# Reshaping a two-helix grip on a bacterial protease, one round at a time

## The starting design and how it sits

The target was a Peptidase S1 domain-containing protein from *Bacillus*, a member of a large family best known for its serine proteases. The binder was a 94-residue minibinder. Every structure and every verdict below came from computation, and none has been tested at the bench.

Target sequence: MDNICKLSFLLGQSEVNSLASASIIIYKDELFVASAAHCLYDLGTNEIAKNISIEVENCGMKESYDVLKIVIPEKWISTHRLTYDYAFGWVKMPENMKNIAFIPEFDLSEVIEEHPKLVTLAGYPISLFSSKKRYSKGELDLTLLKEEQLIGMRSKLKHGISGGPWFFESNNEKFQIGVTSAKIKSFKNMVWASIWTKDTERILNKLLTSEMQEKIILA

Starting binder sequence: MSKIMKKFKKAFRKFKKILQRLLKKLSVNPDSGHEEILEAMDRINKAFKELEKEADFDDEEEKKEIQKMMKELEKLLDEVLDVSIFFSFAYREN

Predicted structure:
Amino acid sequence: MDNICKLSFLLGQSEVNSLASASIIIYKDELFVASAAHCLYDLGTNEIAKNISIEVENCGMKESYDVLKIVIPEKWISTHRLTYDYAFGWVKMPENMKNIAFIPEFDLSEVIEEHPKLVTLAGYPISLFSSKKRYSKGELDLTLLKEEQLIGMRSKLKHGISGGPWFFESNNEKFQIGVTSAKIKSFKNMVWASIWTKDTERILNKLLTSEMQEKIILA
Amino acid sequence: MSKIMKKFKKAFRKFKKILQRLLKKLSVNPDSGHEEILEAMDRINKAFKELEKEADFDDEEEKKEIQKMMKELEKLLDEVLDVSIFFSFAYREN
Repeated sequence: MDNICKLSFLLGQSEVNSLASASIIIYKDELFVASAAHCLYDLGTNEIAKNISIEVENCGMKESYDVLKIVIPEKWISTHRLTYDYAFGWVKMPENMKNIAFIPEFDLSEVIEEHPKLVTLAGYPISLFSSKKRYSKGELDLTLLKEEQLIGMRSKLKHGISGGPWFFESNNEKFQIGVTSAKIKSFKNMVWASIWTKDTERILNKLLTSEMQEKIILA
Repeated sequence: MSKIMKKFKKAFRKFKKILQRLLKKLSVNPDSGHEEILEAMDRINKAFKELEKEADFDDEEEKKEIQKMMKELEKLLDEVLDVSIFFSFAYREN
């Protein structure tokens, strides 16, 4: 079973699904979907995505899981800053997913200073004839880290990788540090991710501790 | 040219025109055409999958030509998606 997945959702009045990328993370012994806020909340229309699901591959077969609850950073909505372009969802998946899920890392300064500089990003580019998962691996560009909490990577990967994981491997474990957010016009051939912080962890905890009937959480 | 290759070329010309029309429409009005893009993608995928099922040949030159047509359609789709506000990253001008 795979920990990088396709995200499917409806925005606005569309009757046809929009597609993006997501990942499965394990946090406090629970499974969550991680993706980008701009996939789930459109700042142009102020609309929340509907009929949100993920698709994962398991032994050559595709399995679909509904995203039952989501949390979106309130500051994504109030500031429009890419800093807050991350979101999480709760999914009910088989227990064995806990063995392959990404381990979220919320302390960027320790990750960058103490770990290998090489990071992998992954996702499902939009394509006519391929549904293959794609990867880029490279050194982080830290130009926008201090001002925007963004990390960059040179990549030619295209549309559809939004919401996909940025991660590194250590001791046979995969640690996720953020999700793909944006391309920025002044930074040619670069893909940017919103990196997770302690405030991100606070937001994920709101989802973890929320009531079952609370389907949409702004934190 | 084989019968199946003629069908591939006919489909290619049709879908190239559809994507080019979408590109022109979105270049004028980039916040439109979301459903049309998704519909075109589905139609193109289904049509080529049907033609591949019908294909029963090992001509390497025809295989290469089909792959070239598919790559050209993929490139044209990328151009369409670059101008659409619905499928881009959280794109920023500056």

In the starting model, the binder used two helices, a loop and a short strand. On helix 2, binder Leu38, Met41, Ile44 and Phe48 lay against target Val16, Ile126, Leu128 and Phe129, while binder Asn45 hydrogen-bonded to the backbone of target Leu128. Helix 3 added Met70, Leu73 and Leu77 on the same greasy patch, and binder Glu74 hydrogen-bonded to target Ser127 and to the backbone of Leu128 and Phe129. Further along, binder Asp78 formed a salt bridge with target Lys158. Binder Phe89 then touched several residues from target Lys158 to Lys183, and binder Ala90 and Arg92 paired backbone to backbone with a target strand.

Each round altered the parent sequence, meaning the best design so far. Swaps were carried forward only when the variant was predicted to be better.

## The strand end and the helix 3 face

Round 1 made one swap, E93W. Binder Glu93 had formed a salt bridge with target Lys185. For this binder, E93W was predicted to be binding-neutral, and the parent stayed as it was. The pose shifted, Trp93 settled on target Leu82 and Ala182, and the neighboring binder Asn94 reached Lys185. The salt bridge was probably worth little to the prediction.

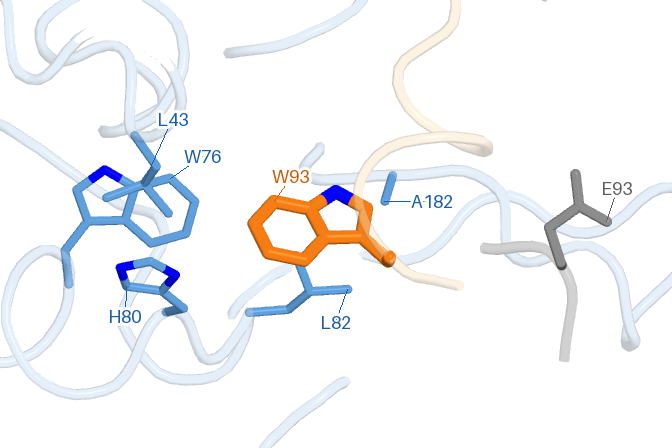
E93W beside target Leu82 and Ala182, with the old binder laid onto the new pose; the old side chain is gray, the new one orange and the target's residues blue. In every panel, a dashed line is a polar contact in that particular model; the discussion ignores those that don't recur across predictions.

Round 2 tried L77R. Binder Leu77 had rested on target Leu128. Under L77R, the predicted affinity of this binder moved sharply downward, so Leu77 was kept. The model gave no pose that could be trusted, so new contacts can't be read. A likely reason is that a charged side chain suits a spot beside a leucine poorly.

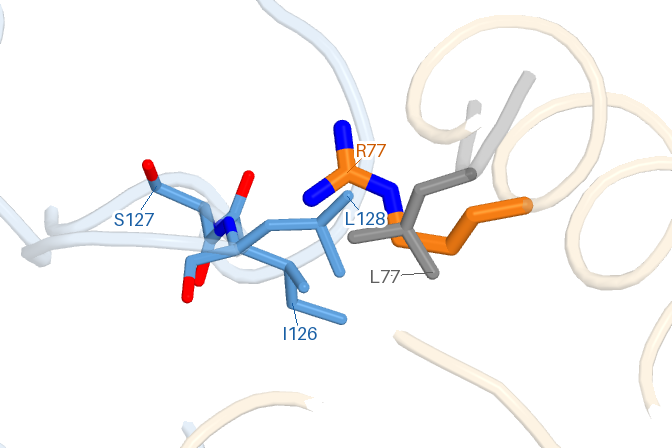
L77R near target Ile126, Ser127 and Leu128.

Round 3 combined E35L, L38Q, S88G and F89A. Binder Glu35 had touched target Ser14, Leu38 had touched Val16, and Ser88 had made only light contact with His38, His159 and Ser162. Phe89 had the broadest reach, covering target Lys158, Ile161 and Thr180 to Lys183. As a variant of the parent sequence, this one was predicted to be a far weaker binder of the target, and none of it was kept. Again the pose was unreliable. L38Q and F89A both gave up nonpolar surface, which may have contributed, but the round can't separate the four swaps.

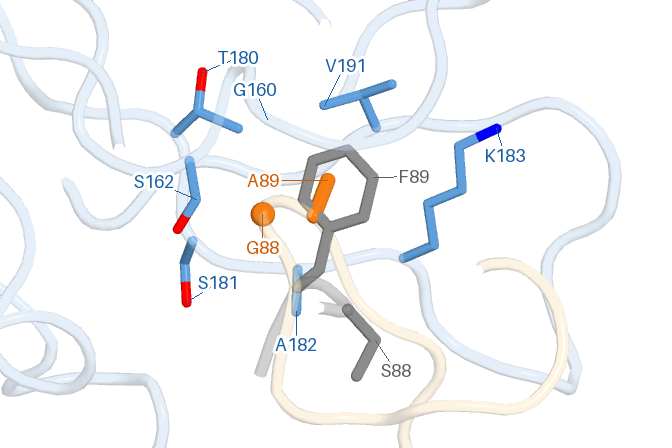
F89A and S88G near target Gly160, Ser162 and the stretch from Thr180 to Lys183.

Round 4 went back to a single swap, D78V, at the binder residue that formed the salt bridge with target Lys158. Scored the D78V variant; the predicted verdict was detrimental, and Asp78 stayed. Val78 only grazed target His159, and binder Phe89 lost its contact with Ser181. Valine has no charge to offer a lysine, which probably explains the loss.

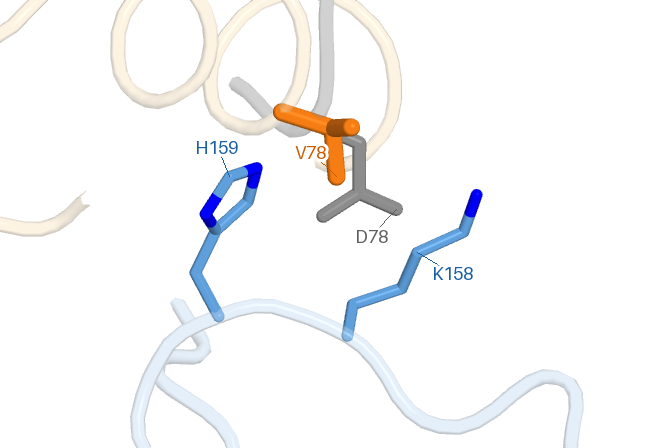
D78V beside target Lys158 and His159.

## Both helices around target Phe129

Round 5 brought together E35D, F48Q, E74K and E93D. Binder Glu35 had touched target Ser14, Phe48 had covered Phe129, Glu74 had hydrogen-bonded around Ser127 to Phe129, and Glu93 had paired with Lys185. For this binder, the combination was predicted to hinder binding severely, and the parent was unchanged. No dependable pose emerged. E74K reversed a charge and F48Q put a polar group where an aromatic ring had been; either could have hurt, but neither was tested alone.

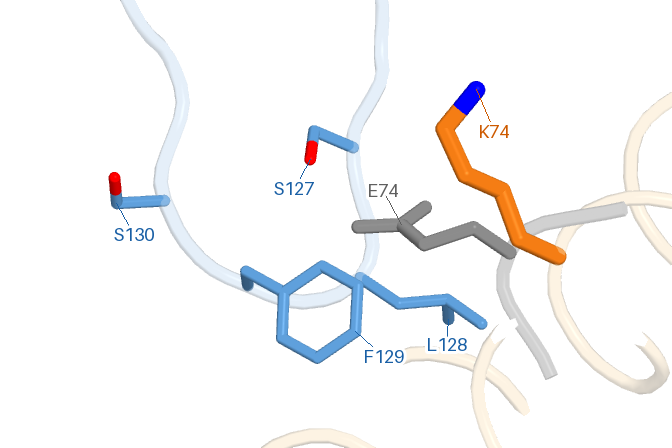
E74K near target Ser127, Leu128, Phe129 and Ser130.

Round 6 joined L73Q, L77H, Y91L and R92L. Binder Leu73 had sat on target Phe129, Leu77 on Leu128 and Tyr91 on Lys185. Arg92 had touched Leu82 and Ile184 while its backbone paired with Lys183 and Lys185. Under these four swaps, the predicted affinity of this binder moved far downward, and all were dropped. The model was too uncertain to show what replaced the old contacts. Two leucines facing nonpolar target residues had become polar, a plausible but unisolated cause.

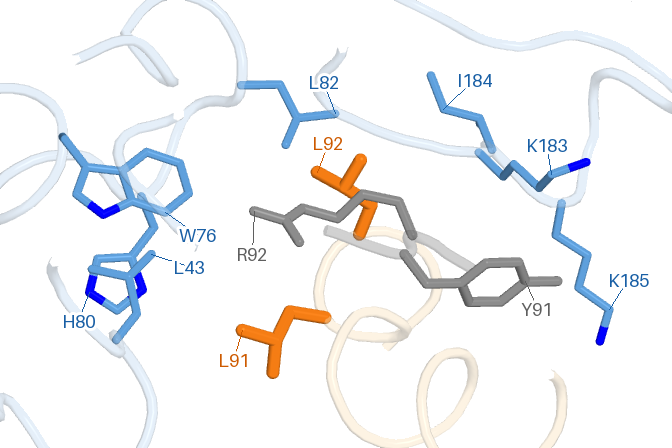
R92L and Y91L near target Leu82, Lys183, Ile184 and Lys185, with the variant laid onto the earlier design's pose.

Round 7 made the swap M70K, on helix 3, where binder Met70 had touched target Phe129. As a variant of the parent sequence, M70K was predicted to be a stronger binder of the target, and Lys70 was carried forward. Lys70 still touched Phe129, and binder Phe89 gained contact with target His159. Lysine has a long carbon chain below its charge, which may be how it kept the old contact; the contacts don't show why it ranked higher.

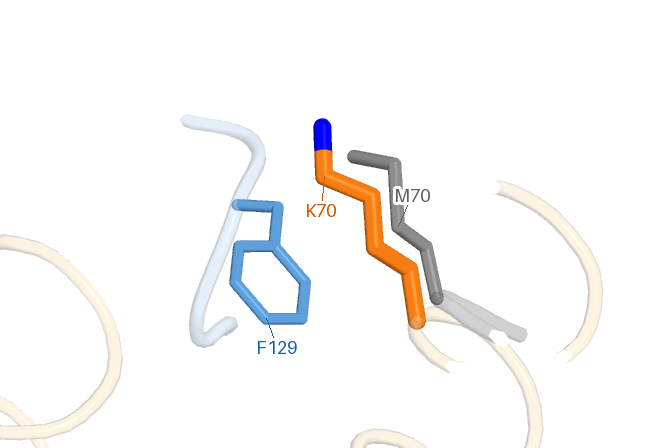
M70K against target Phe129.

Round 8 put E35M, N45S, L77G and D78M into this new parent. Binder Glu35 touched target Ser14, Asn45 hydrogen-bonded to the backbone of Leu128, Leu77 covered Ser127 and Leu128, and Asp78 lay against Lys158. Scored the four-swap variant; the predicted verdict was strongly detrimental, and the parent held. Met35 and Ser45 preserved their predecessors' contacts. Gly77 had only a faint touch on Leu128, and Met78 brushed Ile126 and His159. Binder Asp82 took up a salt bridge with Lys158, while Glu39 and Asp42 replaced Leu38 at Val16. Glycine's missing side chain at 77 is one likely contributor among the four.

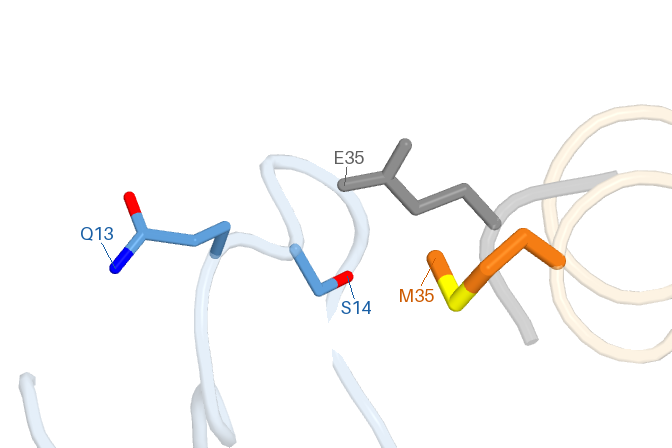
E35M near target Gln13 and Ser14.

## The strand and the loop that leads into it

Round 9 tested A90G. Binder Ala90 touched target His38, and its backbone paired with Ser181 and Lys183. For this binder, A90G was predicted to be binding-neutral, and Ala90 remained. Gly90 made just light contact with Ala182 and Lys183. The contacts thinned without a matching change in rank, and they don't explain why.

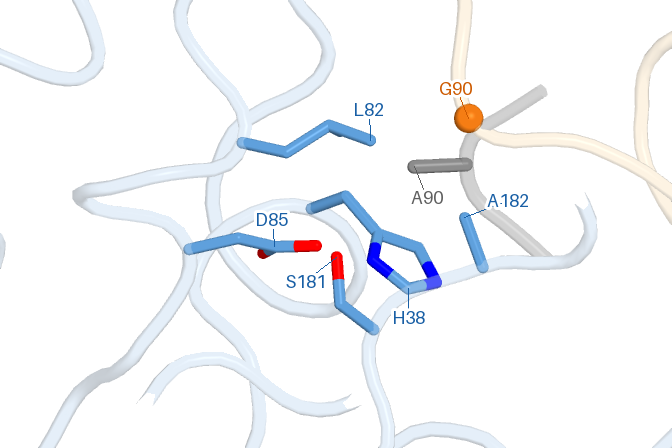
A90G near target His38, Leu82, Ser181 and Ala182.

Round 10 tested S88N, in the loop just before the strand, where binder Ser88 lightly met target His38, His159 and Ser162. Under S88N, the predicted affinity of this binder did not move, and Ser88 stayed. Yet the model showed more contact: the backbone of Asn88 hydrogen-bonded to His38 and Ser162, and the residue lay against Ile126, His159 and Gly160. Why this brought no gain is not clear from the contacts.

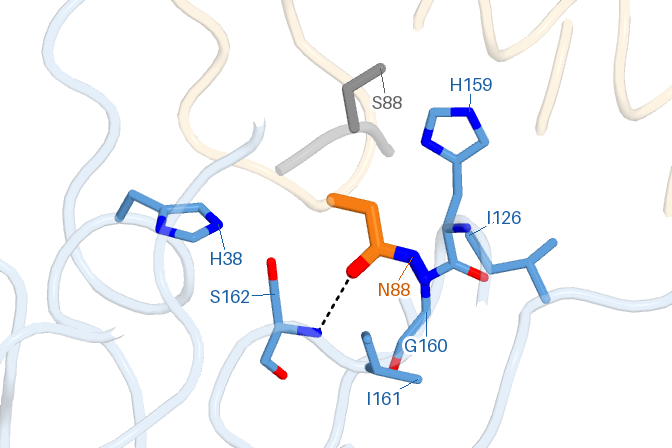
S88N near target His38, Ile126, His159, Gly160 and Ser162.

Round 11 returned to the strand end with E93N, again replacing the binder residue that paired with target Lys185. As a variant of the parent sequence, E93N was predicted to be an equally effective binder of the target, so Glu93 was left in place. Asn93 held no steady contact, and binder Phe89 let go of His159. As with E93W, losing the charge pair seemed to cost little in the prediction.

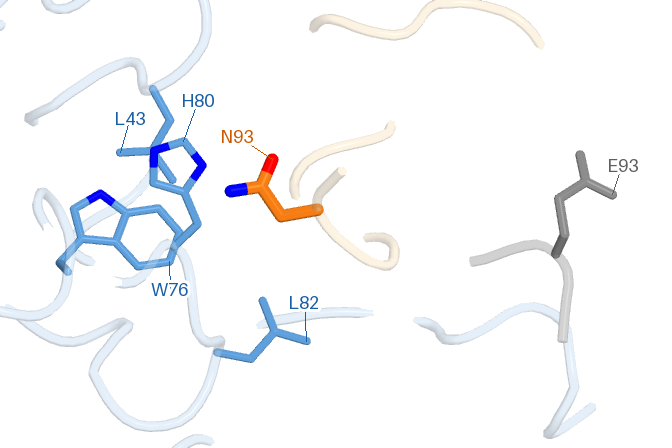
E93N near target Trp76, His80 and Leu82, with the old binder laid onto the new pose.

Round 12 combined M41I, S84N, I85P and S88N. Binder Met41 covered target Ile126 and Leu128, Ser84 and Ile85 had no steady contact, and Ser88 made the light touches already described. Scored this variant; the predicted verdict was beneficial, and all four swaps entered the parent sequence. Ile41 kept Leu128 but not Ile126, and Asn84 and Pro85 only skimmed the target. The side chain of Asn88 now hydrogen-bonded to the backbone of Leu19 and Gly160, while its own backbone did so to His38 and Ser162. Binder Asp82 exchanged a hydrogen bond with His159 for a salt bridge with Lys158. Since S88N alone had been neutral, the gain belongs to the set or to its other members.

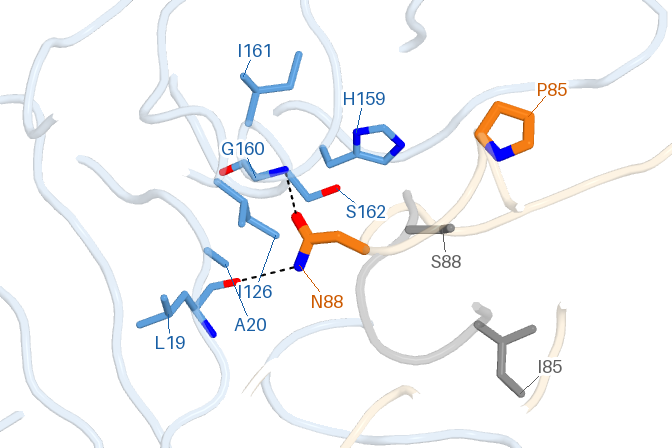
S88N and I85P near target Leu19, His159, Gly160 and Ser162.

Round 13 tried N29D, in a loop where binder Asn29 had no steady contact with the target. For this binder, N29D was predicted to be binding-neutral, and Asn29 was retained. Asp29 made no steady contact either, though binder Glu35 lost its touch on target Ser14. A site this removed from the target would be expected to matter little.

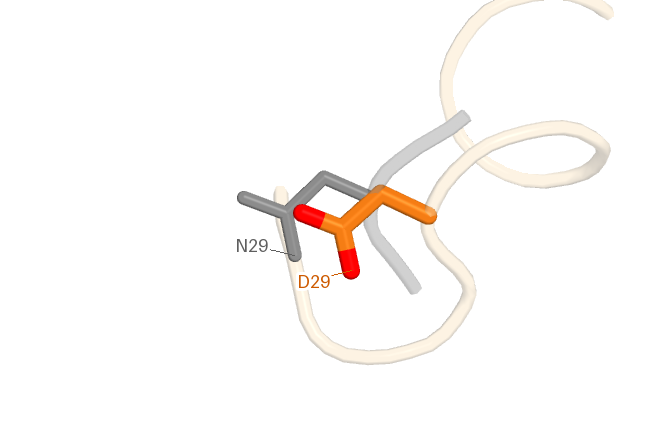
N29D, with no target residue close enough to be drawn.

## Helices and strand altered together

Round 14 joined L38G, F48Y, F89L and E93Y. In the current parent, binder Leu38 touched target Ser18, Phe48 covered Phe129, and Phe89 spanned Lys158, Ile161, Thr180, Ala182 and Lys183. Glu93 paired with Lys185 by charge and with Ser186 through the backbone. Under these swaps, the predicted affinity of this binder moved downward, and the parent was kept. The pose shifted. Tyr48 held on to Phe129 and Tyr93 found Leu82, but Gly38 barely met Val16, and Leu89 touched only His38. Leucine is smaller than phenylalanine and has no ring, which may account for part of the loss.

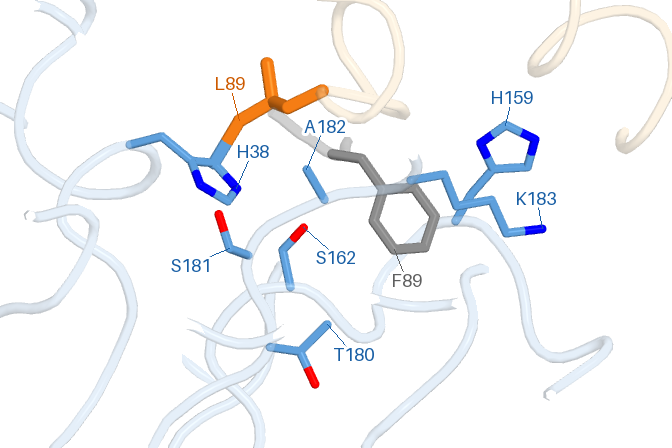
F89L near target His38, Thr180, Ala182 and Lys183.

Round 15 brought in F48V, P85L, Y91R and R92H. Binder Phe48 sat on target Phe129, Pro85 grazed His159 and Lys183, and Tyr91 lay on Lys185. Arg92 touched Leu82 and Ile184, formed a salt bridge with Glu148, and paired through its backbone with Lys183 and Lys185. As a variant of the parent sequence, this one was predicted to be a far weaker binder of the target, and it was set aside. Val48 and Leu85 kept their predecessors' contacts, but Arg91 had no steady partner and His92 moved to Trp76, His80 and Leu82. Binder Glu74 also lost its hydrogen bonds to the backbone of Leu128 and Phe129. Placing a positive arginine near Lys185 may have contributed through repulsion.

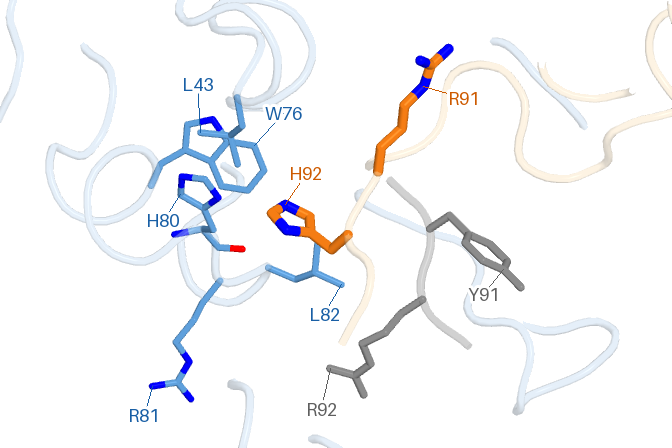
R92H and Y91R near target Trp76, His80 and Leu82, with the old binder laid onto the new pose.

Round 16 repeated A90G in the newer parent. Here binder Ala90 touched target His38 and Ala182, and its backbone hydrogen-bonded to His38, Ser181 and Lys183. Scored the A90G variant; this time the predicted verdict was detrimental, and Ala90 stayed. Gly90 made only slight contact with Ser181, Ala182 and Lys183, and binder Phe86 left Lys183 and Lys185. Glycine lacks alanine's methyl group and is more flexible, which could weaken a strand, though the earlier neutral result shows that the cost depends on the surrounding sequence.

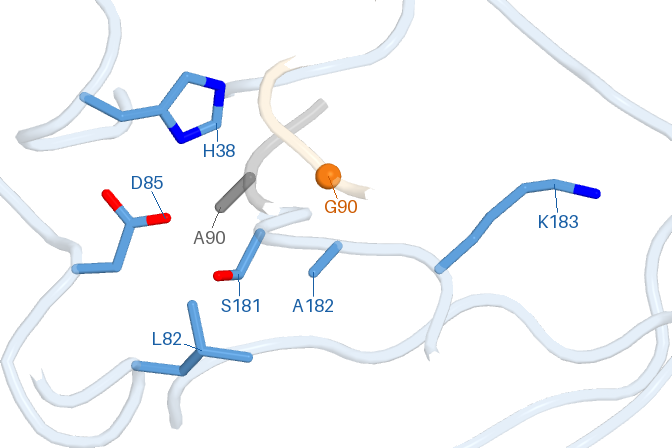
A90G in the newer parent, near target His38, Ser181, Ala182 and Lys183.

Round 17 combined K70R, D82F, Y91F and E93D. Binder Lys70 touched target Phe129, Asp82 held a salt bridge with Lys158, Tyr91 lay on Lys185, and Glu93 paired with Lys185 and Ser186. For this binder, the combination was predicted to hinder binding severely, and nothing was carried forward. Arg70 and Phe91 kept the old contacts, Phe82 moved onto His159, and Asp93 hardly met Lys185. Binder Asp78 took over the salt bridge with Lys158, so a lost charge pair there can't explain the result, and the other contacts don't settle it.

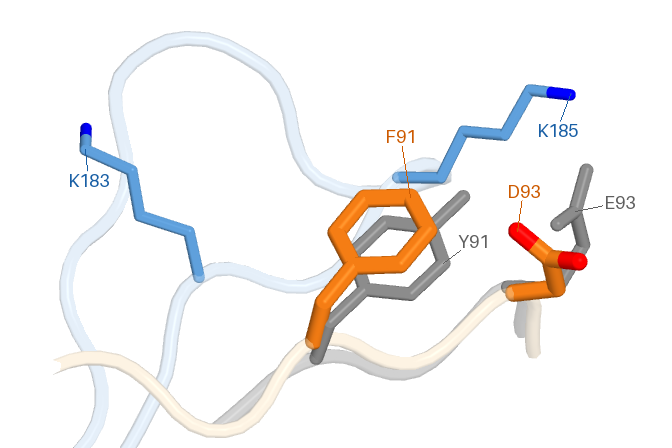
E93D and Y91F near target Lys183 and Lys185.

Round 18 joined E35D, I44T, A90G and R92F. Binder Glu35 hydrogen-bonded to target Ser14, Ile44 covered Leu128 and Phe129, and Ala90 and Arg92 made the strand contacts described above, including the salt bridge from Arg92 to Glu148. Under these swaps, the predicted affinity of this binder moved downward, and the parent remained. Asp35 and Thr44 matched the old contacts. Gly90 touched the target only lightly, and Phe92 kept Leu82 alone. Phenylalanine can't form a salt bridge with Glu148, but A90G had already scored worse by itself in this parent, so the blame can't be assigned to R92F.

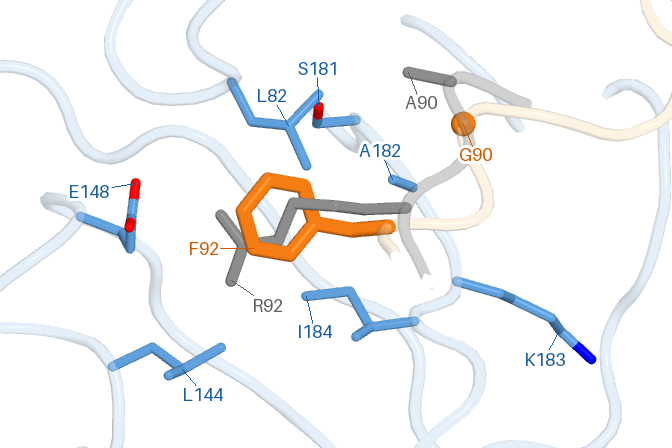
R92F and A90G near target Leu82, Glu148, Ala182 and Ile184.

## The whole interface and what this target wants

The best design overall was the parent from round 12, carrying M70K, M41I, S84N, I85P and S88N. It was predicted to be far better than the starting design.

Final binder sequence: MSKIMKKFKKAFRKFKKILQRLLKKLSVNPDSGHEEILEAIDRINKAFKELEKEADFDDEEEKKEIQKMKKELEKLLDEVLDVNPFFNFAYREN

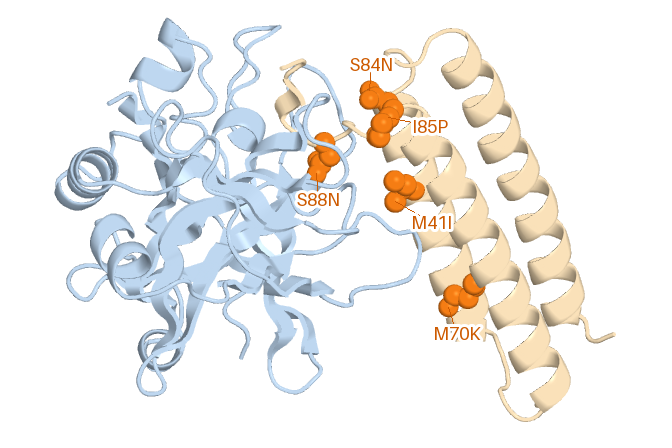
The whole final complex, with the target pale blue, the binder pale orange and the side chains that differ from the start shown as orange spheres.

The predictions favored a nonpolar face on both helices, set against target Leu128 and Phe129. Binder Ile41, Ile44, Phe48, Leu73 and Leu77 supplied it. The clearest evidence is at position 77, where arginine alone was heavily penalized; glycine and histidine there also appeared in failed sets. Position 70 showed that a long, charged lysine can be favored while still touching Phe129.

Around that patch, polar groups had specific jobs. Binder Asn45 and Glu74 hydrogen-bonded to the target's backbone at Leu128 and Phe129, and serine at 45 could keep its bond. Target Lys158 called for an acid on helix 3: Asp78 at first, then Asp82 in the final model. Removing the charge at 78 was unfavorable in the original parent.

In the loop, the predictions favored asparagine at 88 as part of a set, though not alone. A large aromatic at 89 looks wise, since alanine and leucine there appeared only in losing sets. On the strand, alanine at 90 was the safer choice, with glycine neutral in one parent and worse in another. Tyr91 and Arg92 are best kept for now, because every set that changed them lost, although neither was tested alone. Position 93 was forgiving: tryptophan and asparagine each scored about the same as glutamate.

What to avoid, then, is a charge beside target Leu128, the loss of the acid facing Lys158, and several simultaneous changes to contact residues. The last of these often failed in the predictions, and it also hid which swap was responsible.